Fitting a minibinder to the helical surface of CbpM

A greasy patch ringed by charges asks two things of a binder: cover the exposed hydrocarbon, and give nearby polar groups partners to replace the water they lose. That is the problem posed by this mostly helical site on the chaperone modulator CbpM from Acinetobacter. All structures and binding effects here come from computation, and none has been measured.

The target sequence: MKSRIRYYEVTSHTHHDVEVLHHEFSLERFAEICGHQPDWIIQLIEYDILPERAKKHASPTFLQEDIQRARKAYRLQRDFEASLPAVSVMLDLIDEVNILRQKTKHV

The starting binder, 85 residues long: MKITKKKLKKIPKKELKFVLKILRKLFKIDEKEISKSLDPGAGPLEYLLKIQKEEESEESEEEIEKINDKKVEKFIEEIEKDYNN

Structure prediction before any mutation:
Amino acid sequence: MKSRIRYYEVTSHTHHDVEVLHHEFSLERFAEICGHQPDWIIQLIEYDILPERAKKHASPTFLQEDIQRARKAYRLQRDFEASLPAVSVMLDLIDEVNILRQKTKHV
Amino acid sequence: MKITKKKLKKIPKKELKFVLKILRKLFKIDEKEISKSLDPGAGPLEYLLKIQKEEESEESEEEIEKINDKKVEKFIEEIEKDYNN
Repeated sequence: MKSRIRYYEVTSHTHHDVEVLHHEFSLERFAEICGHQPDWIIQLIEYDILPERAKKHASPTFLQEDIQRARKAYRLQRDFEASLPAVSVMLDLIDEVNILRQKTKHV
Repeated sequence: MKITKKKLKKIPKKELKFVLKILRKLFKIDEKEISKSLDPGAGPLEYLLKIQKEEESEESEEEIEKINDKKVEKFIEEIEKDYNN
């Protein structure tokens, strides 16, 4: 019954490889997950908060990891009444400080 | 990832003082590594310092400085929150 599938499962790492786990969201789906308007999500790309992943002539796509960055961007915009250009710089500084502190703490 | 002069020019002028105060606090932690987040060459830091000098000549500062100081402290606390989470 499952002979062909049995062989396949033995030769793979539990059906989880990088290509299979690379889930992409459309703009509309991503906006729904984040709880924001699609126009606002597009601004995150415009201000280099989220990367531009659009294939040539295609609508933008998003990854699971982008959800938290979008949420951080909204939180900073709300809490500091900051424009998105300022939020972009603030997020870059958070990233850099976190990298530095991880290296220092574990050395 | 790099903070360029172009990126900073998109920030409304009234917010640049706040951004500069953040950078100053972070530079006290590690100037060399924070400078790596800035695009190399004549650029972002010189631009921010120029804007700071222009704004110091323009405003009655005490209320605005207090508001900015509170925002900077709140942002530094946000960084601590991300680090510990």

Each trial mutates the binder and is compared with the reference, the best design so far.

Trial 1 combines Lys10Phe, Pro12Tyr and Phe75Arg. Lys10 lies against target Tyr47 and Pro85, Pro12 against target Ser83, and Phe75, in the binder's sixth helix, against target Leu76, Phe80, Met90 and Ile94. The predicted loss is large, and no reliable pose emerges. Putting a charge into that hydrophobic cluster is a plausible cause.

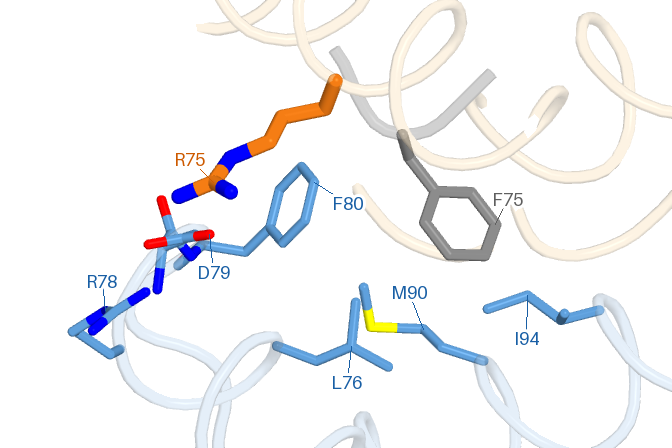
Phe75Arg near target Leu76, Phe80, Met90 and Ile94, with the old side chain gray, the new one orange and target residues blue. Throughout, dashed lines are the polar contacts of just the one model drawn; the discussion ignores those that don't recur across predictions.

Trial 2 makes Ile34Tyr, Lys74Arg and Phe75Ile. Ile34 grazes target Leu100, Lys74 touches target Phe80 and hydrogen-bonds to the Asp79 backbone, and Phe75 occupies its cluster. A large predicted loss follows, with the binder's placement uncertain. Isoleucine is greasy but may lack the ring's reach.

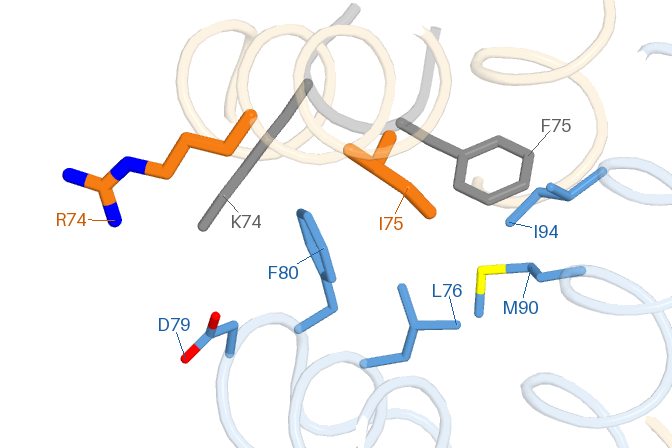
Phe75Ile and Lys74Arg near target Leu76, Asp79, Phe80, Met90 and Ile94.

Trial 3 tries Glu15Asp, Glu33Met and Phe75Leu. Glu15 hydrogen-bonds to the side chain and backbone of target Ser83, Glu33 rests on target Leu100, and Phe75 meets the same four hydrophobic residues. Predicted binding falls sharply, leaving no trustworthy pose. Leucine may be a poor substitute for a flat ring, though it is not tested alone.

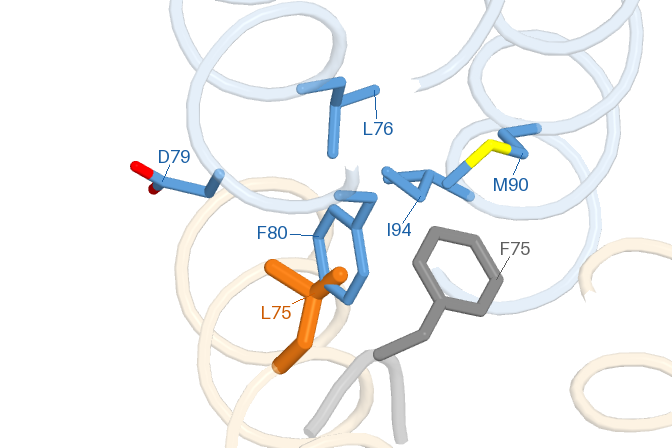
Phe75Leu beside target Leu76, Phe80, Met90 and Ile94.

Trial 4 brings Glu15Tyr, Leu26Pro and Glu33Ala. The two glutamates contact target Ser83 and Leu100 respectively, while Leu26 covers target Leu93 and Val97. The outcome is a large predicted loss without a dependable pose. Proline could disrupt the binder's second helix, and tyrosine cannot mimic a carboxylate.

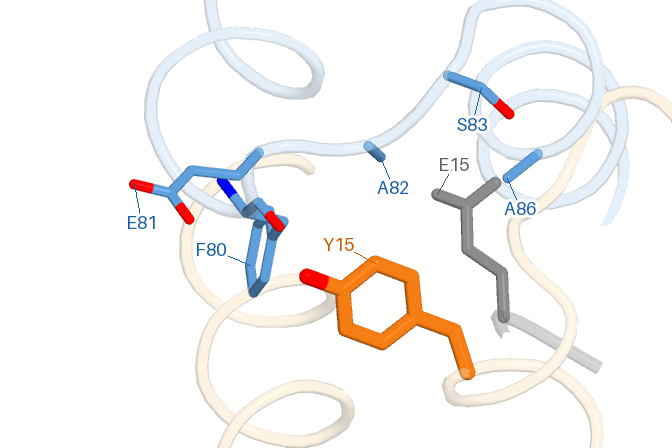
Glu15Tyr beside target Ala82, Ser83 and Ala86.

Trial 5 introduces Leu8Asn, Pro12Ala and Phe75Tyr. Leu8 brushes target Val89, Pro12 touches target Ser83, and Phe75 sits in the cluster around target Met90. The predicted loss is again large, and the pose unresolved. Tyrosine's hydroxyl may be unwelcome among nonpolar groups, but the other mutations could also be responsible.

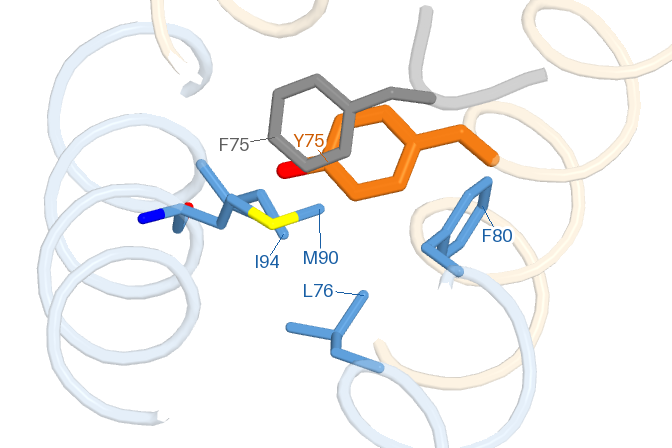
Phe75Tyr among target Leu76, Phe80, Met90 and Ile94.

Trial 6 shortens three side chains with Ile3Ala, Leu23Ala and Glu80Asp. Ile3 touches target Val89, Asp92 and Leu93, Leu23 also meets Leu93, and Glu80 forms a salt bridge with target Arg101. Predicted binding is about unchanged. Ala3 loses steady contact and Asp80 hardly reaches Arg101, but Ala23 still touches Leu93. Binder Val19 settles against target Ala86 and Val89, perhaps compensating.

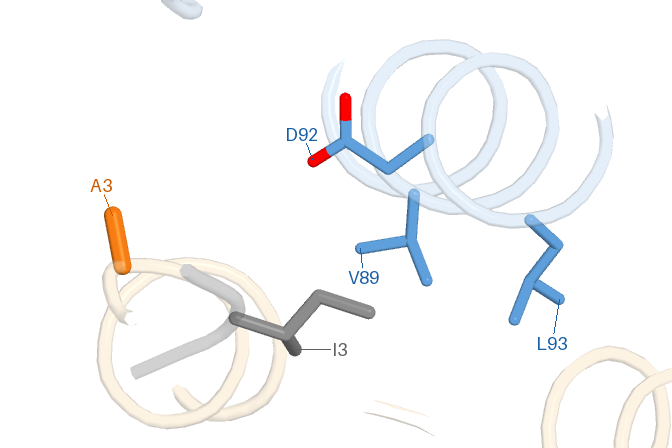
Ile3Ala near target Val89, Asp92 and Leu93.

Trial 7 consists of Glu15Ser, Leu23Ile and Asp82Gln. Glu15 bonds to target Ser83, Leu23 touches target Leu93, and Asp82 pairs with target Lys72 while lying against Ile94. This gives a predicted loss. Ile23 keeps its contact, but Ser15 and Gln82 only skim the target, and binder Lys74 loses its backbone bond. The missing polar links probably explain the decline.

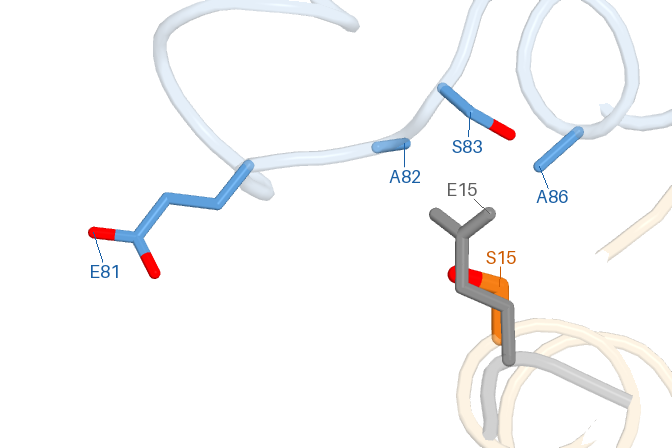
Glu15Ser near target Ser83 and Ala86.

Trial 8 makes Ile22Val, Leu26Lys and Glu78Ala. Ile22 lightly touches target Met90 and Leu93, Leu26 covers target Leu93 and Val97, and Glu78 pairs with target Arg75. The set brings a predicted loss. Val22 contacts Leu93, but Ala78 has no steady partner, Lys26 approaches the positive target Arg101, and binder Glu80 loses its bridge to that arginine. Poorer charge matching is the likely reason.

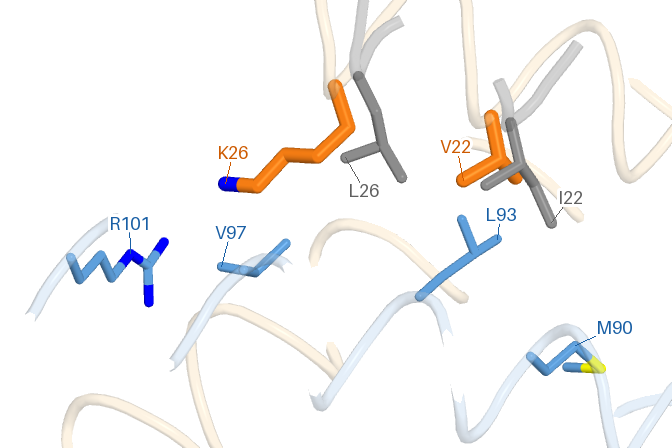
Leu26Lys and Ile22Val near target Met90, Leu93, Val97 and Arg101.

Trial 9 tests Ile3Gln, Lys71Glu and Ile79Leu. Ile3 lies across target Val89, Asp92 and Leu93, Lys71 grazes target Phe80, and Ile79 meets target Val97. The predicted loss is large, with no credible pose. Charge reversal or altered side-chain branching might matter, but the original contacts offer no clear explanation.

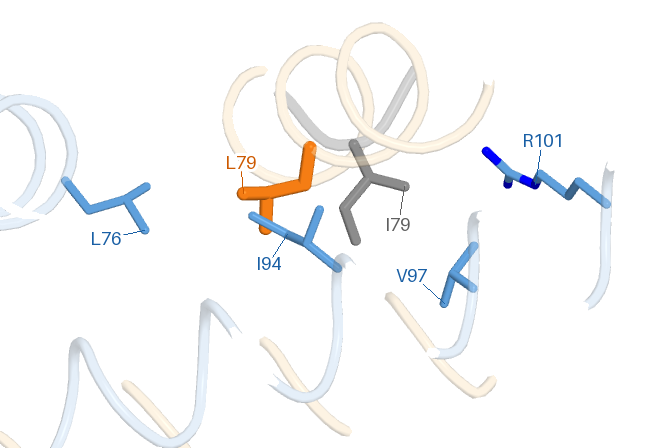
Ile79Leu near target Ile94, Val97 and Arg101.

Trial 10 replaces three acids through Glu15Val, Glu78Arg and Glu80Gln. Their target partners are Ser83, Arg75 and Arg101, respectively. Predicted binding drops steeply, and the binder cannot be placed reliably. Valine's side chain cannot hydrogen-bond, glutamine cannot form a salt bridge, and Arg78 would face another arginine, so the costs may accumulate.

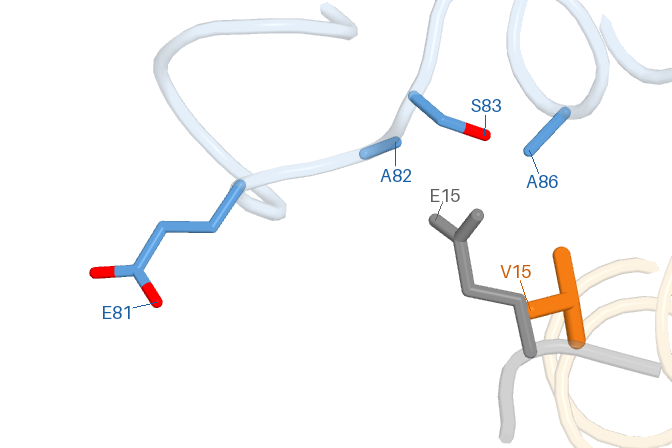
Glu15Val beside target Ala82, Ser83 and Ala86.

Trial 11 applies Ile3Val, Lys7Ser and Ile11Tyr. Ile3 contacts the patch around target Val89. Lys7 touches target Asp48, hydrogen-bonds to Ser88 and pairs with Asp92, while loop residue Ile11 covers target Pro85, Ala86 and Val89. A large predicted loss results, without a settled pose. Serine may be too short for those polar partners, and tyrosine too bulky.

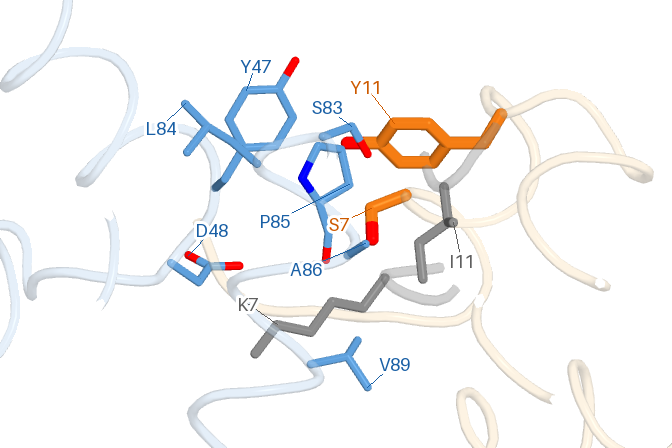
Ile11Tyr and Lys7Ser near target Asp48, Pro85, Ala86 and Val89.

Trial 12 uses Glu15Asp, Ile34Val and Ile79Val. Glu15 bonds to target Ser83, Ile34 brushes target Leu100, and Ile79 touches target Val97. The prediction stays about level, so the start remains the reference. Val34 loses steady contact, but Val79 keeps Val97, and Asp15 preserves the Ser83 bonds while touching target Ala86. The shorter acid seems sufficient, making it a less likely culprit in trial 3.

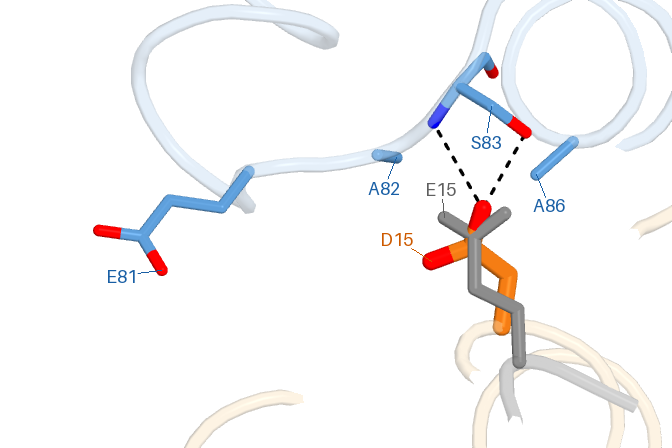
Glu15Asp beside target Ser83 and Ala86.

Trial 13 combines Ile3Lys, Ile11Met and Val19Leu. All three original residues meet target Val89, Val19 only faintly; Ile3 also touches target Asp92 and Leu93, and Ile11 target Pro85 and Ala86. This is a predicted gain, and the new reference carries all three mutations. Lys3 forms a salt bridge with target Asp48, as does binder Lys7. Met11 covers Ala86 and Val89, and the longer Leu19 rests against Val89. Better charge pairing and fuller packing may both contribute.

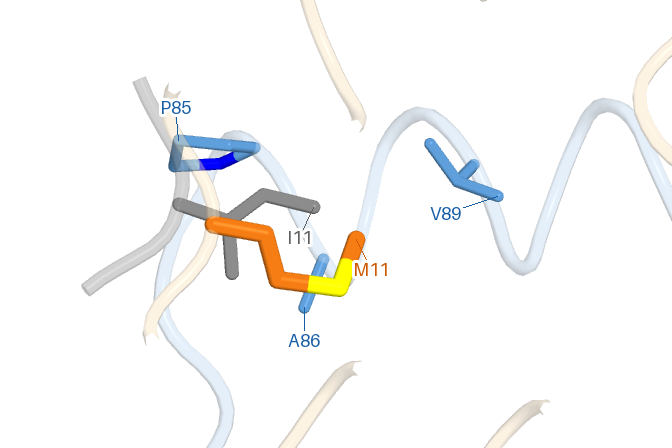
Ile11Met against target Pro85, Ala86 and Val89.

Trial 14 makes Lys7Gln, Glu15Asp and Glu33Leu. Lys7 now pairs with target Asp48 and Asp92 and bonds to Ser88, and Glu15 holds target Ser83. Glu33 touches target Leu100 and Arg101 and hydrogen-bonds to Thr104. The result is a predicted gain, and all three mutations enter the reference. Gln7 hydrogen-bonds to Asp48 and the target Tyr47 backbone, Asp15 retains the Ser83 bonds, and Leu33 lies against Leu100. Binder Lys3 loses its salt bridge. An amide that fits its neighbors and a greasy partner for Leu100 may outweigh the lost ion pairs.

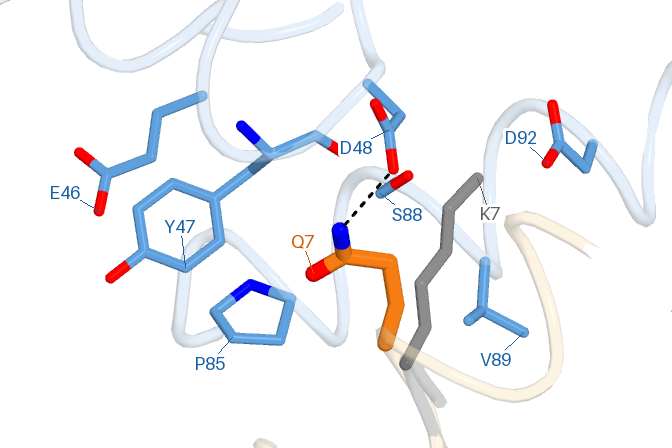
Lys7Gln among target Tyr47, Asp48, Pro85, Ser88 and Asp92.

Trial 15 tries Lys9Glu, Pro44Thr and Tyr83Phe. Lys9 has no steady target contact, and Pro44 touches target Asp92, Leu93 and Glu96. Binder Tyr83 lies along target Asn98, Arg101 and Lys105, hydrogen-bonding to the lysine. There is little predicted change, and the reference stands. Glu9 also lacks a partner, Thr44 keeps Leu93 and makes a backbone hydrogen bond to Glu96, and Phe83 retains the ring's contacts. The hydroxyl appears dispensable.

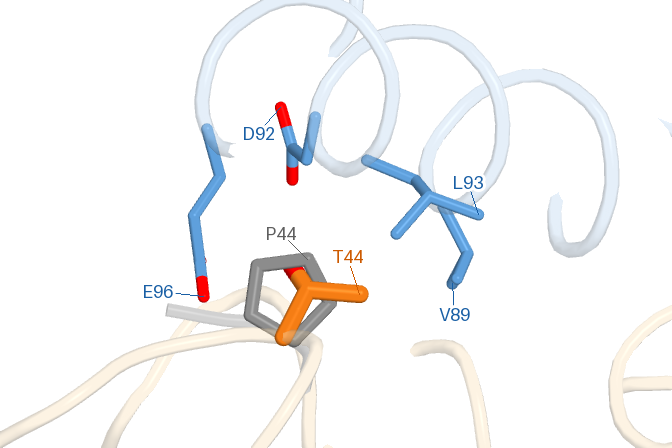
Pro44Thr near target Asp92, Leu93 and Glu96.

Trial 16 introduces Leu33Phe, Gly43Glu and Ile79Arg. Leu33 meets target Leu100, Gly43 grazes target Glu96, and Ile79 now covers target Ile94 and Val97. The predicted loss is large and the pose uncertain. Arginine would put a charge on hydrophobic surface, and Glu43 could repel Glu96.

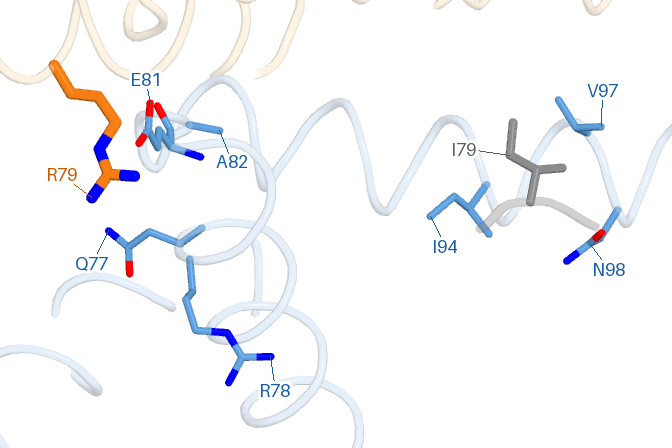
Ile79Arg near target Ile94, Val97 and Asn98.

Trial 17 joins Lys36Leu to Pro44Thr and Tyr83Phe. Lys36 touches target Leu100 and hydrogen-bonds to Thr104, while Pro44 and Tyr83 lie by target Leu93 and Arg101, respectively, among other partners. Predicted binding holds roughly steady, and nothing is carried forward. Leu36 keeps the packing without the bond, Thr44 behaves as before, and Phe83 touches only target Asn98. These positions seem fairly tolerant.

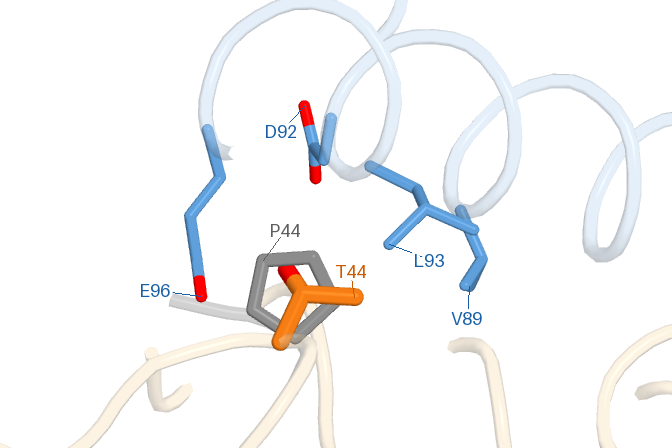
Pro44Thr beside target Asp92, Leu93 and Glu96.

Trial 18 makes Phe18Met, Ile79Thr and Tyr83Gln. Phe18 contacts target Phe80 and Met90, Ile79 target Ile94 and Val97, and Tyr83 target Asn98, Arg101 and Lys105. A large predicted loss follows. Met18 keeps both partners, but Thr79 gives up Val97 while hydrogen-bonding to Arg101, and Gln83 touches only that arginine. Binder Glu80 loses its salt bridge. Reduced nonpolar coverage and the broken ion pair probably outweigh the new bond.

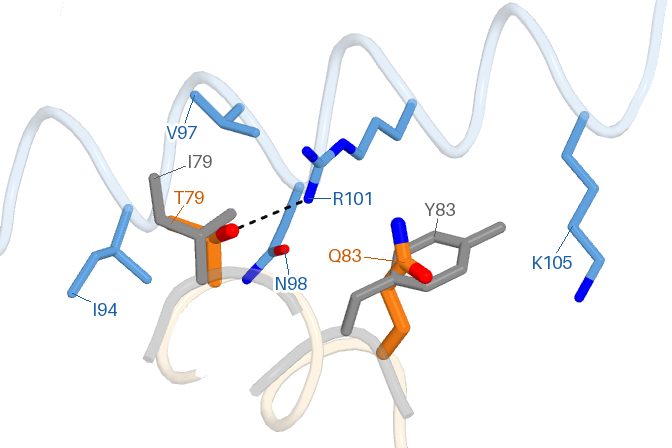
Tyr83Gln and Ile79Thr along target Ile94, Val97, Asn98, Arg101 and Lys105.

The best design comes from trial 14 and carries Ile3Lys, Lys7Gln, Ile11Met, Glu15Asp, Val19Leu and Glu33Leu. It shows a large predicted gain over the start and a confidently modelled interface.

Its sequence: MKKTKKQLKKMPKKDLKFLLKILRKLFKIDEKLISKSLDPGAGPLEYLLKIQKEEESEESEEEIEKINDKKVEKFIEEIEKDYNN

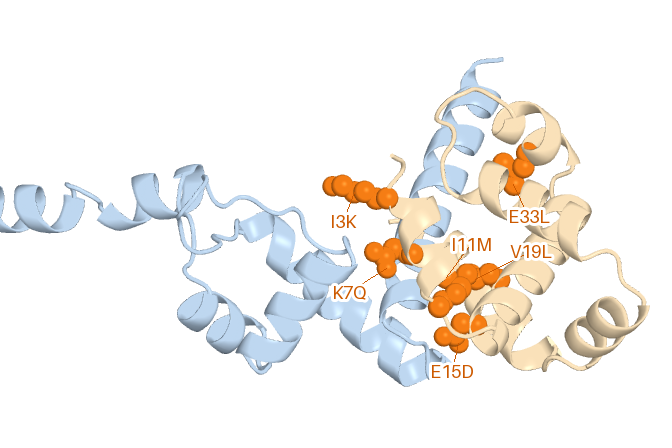
The whole final complex, with the target pale blue, the binder pale orange and side chains that differ from the start as orange spheres.

The predictions favor hydrophobic coverage of the target's center, though grouped mutations make each position's role an inference. Binder Phe75 and Phe18 cover target Phe80 and Met90, and isoleucine or valine at binder position 79 suits target Val97. Binder Met11 and Leu19 meet target Val89, while Leu26 and Leu33 meet target Leu93 and Leu100.

Around the rim, they favor an acid at binder position 15 for target Ser83, Gln7 beside target Tyr47 and Asp48, and binder Glu78, Asp82 and Glu80 opposite target Arg75, Lys72 and Arg101. A ring at binder position 83 seems useful, with or without its hydroxyl. They argue against replacing Phe75, putting polar groups at position 79, placing proline or lysine at position 26, and removing several of the binder's interface acids together.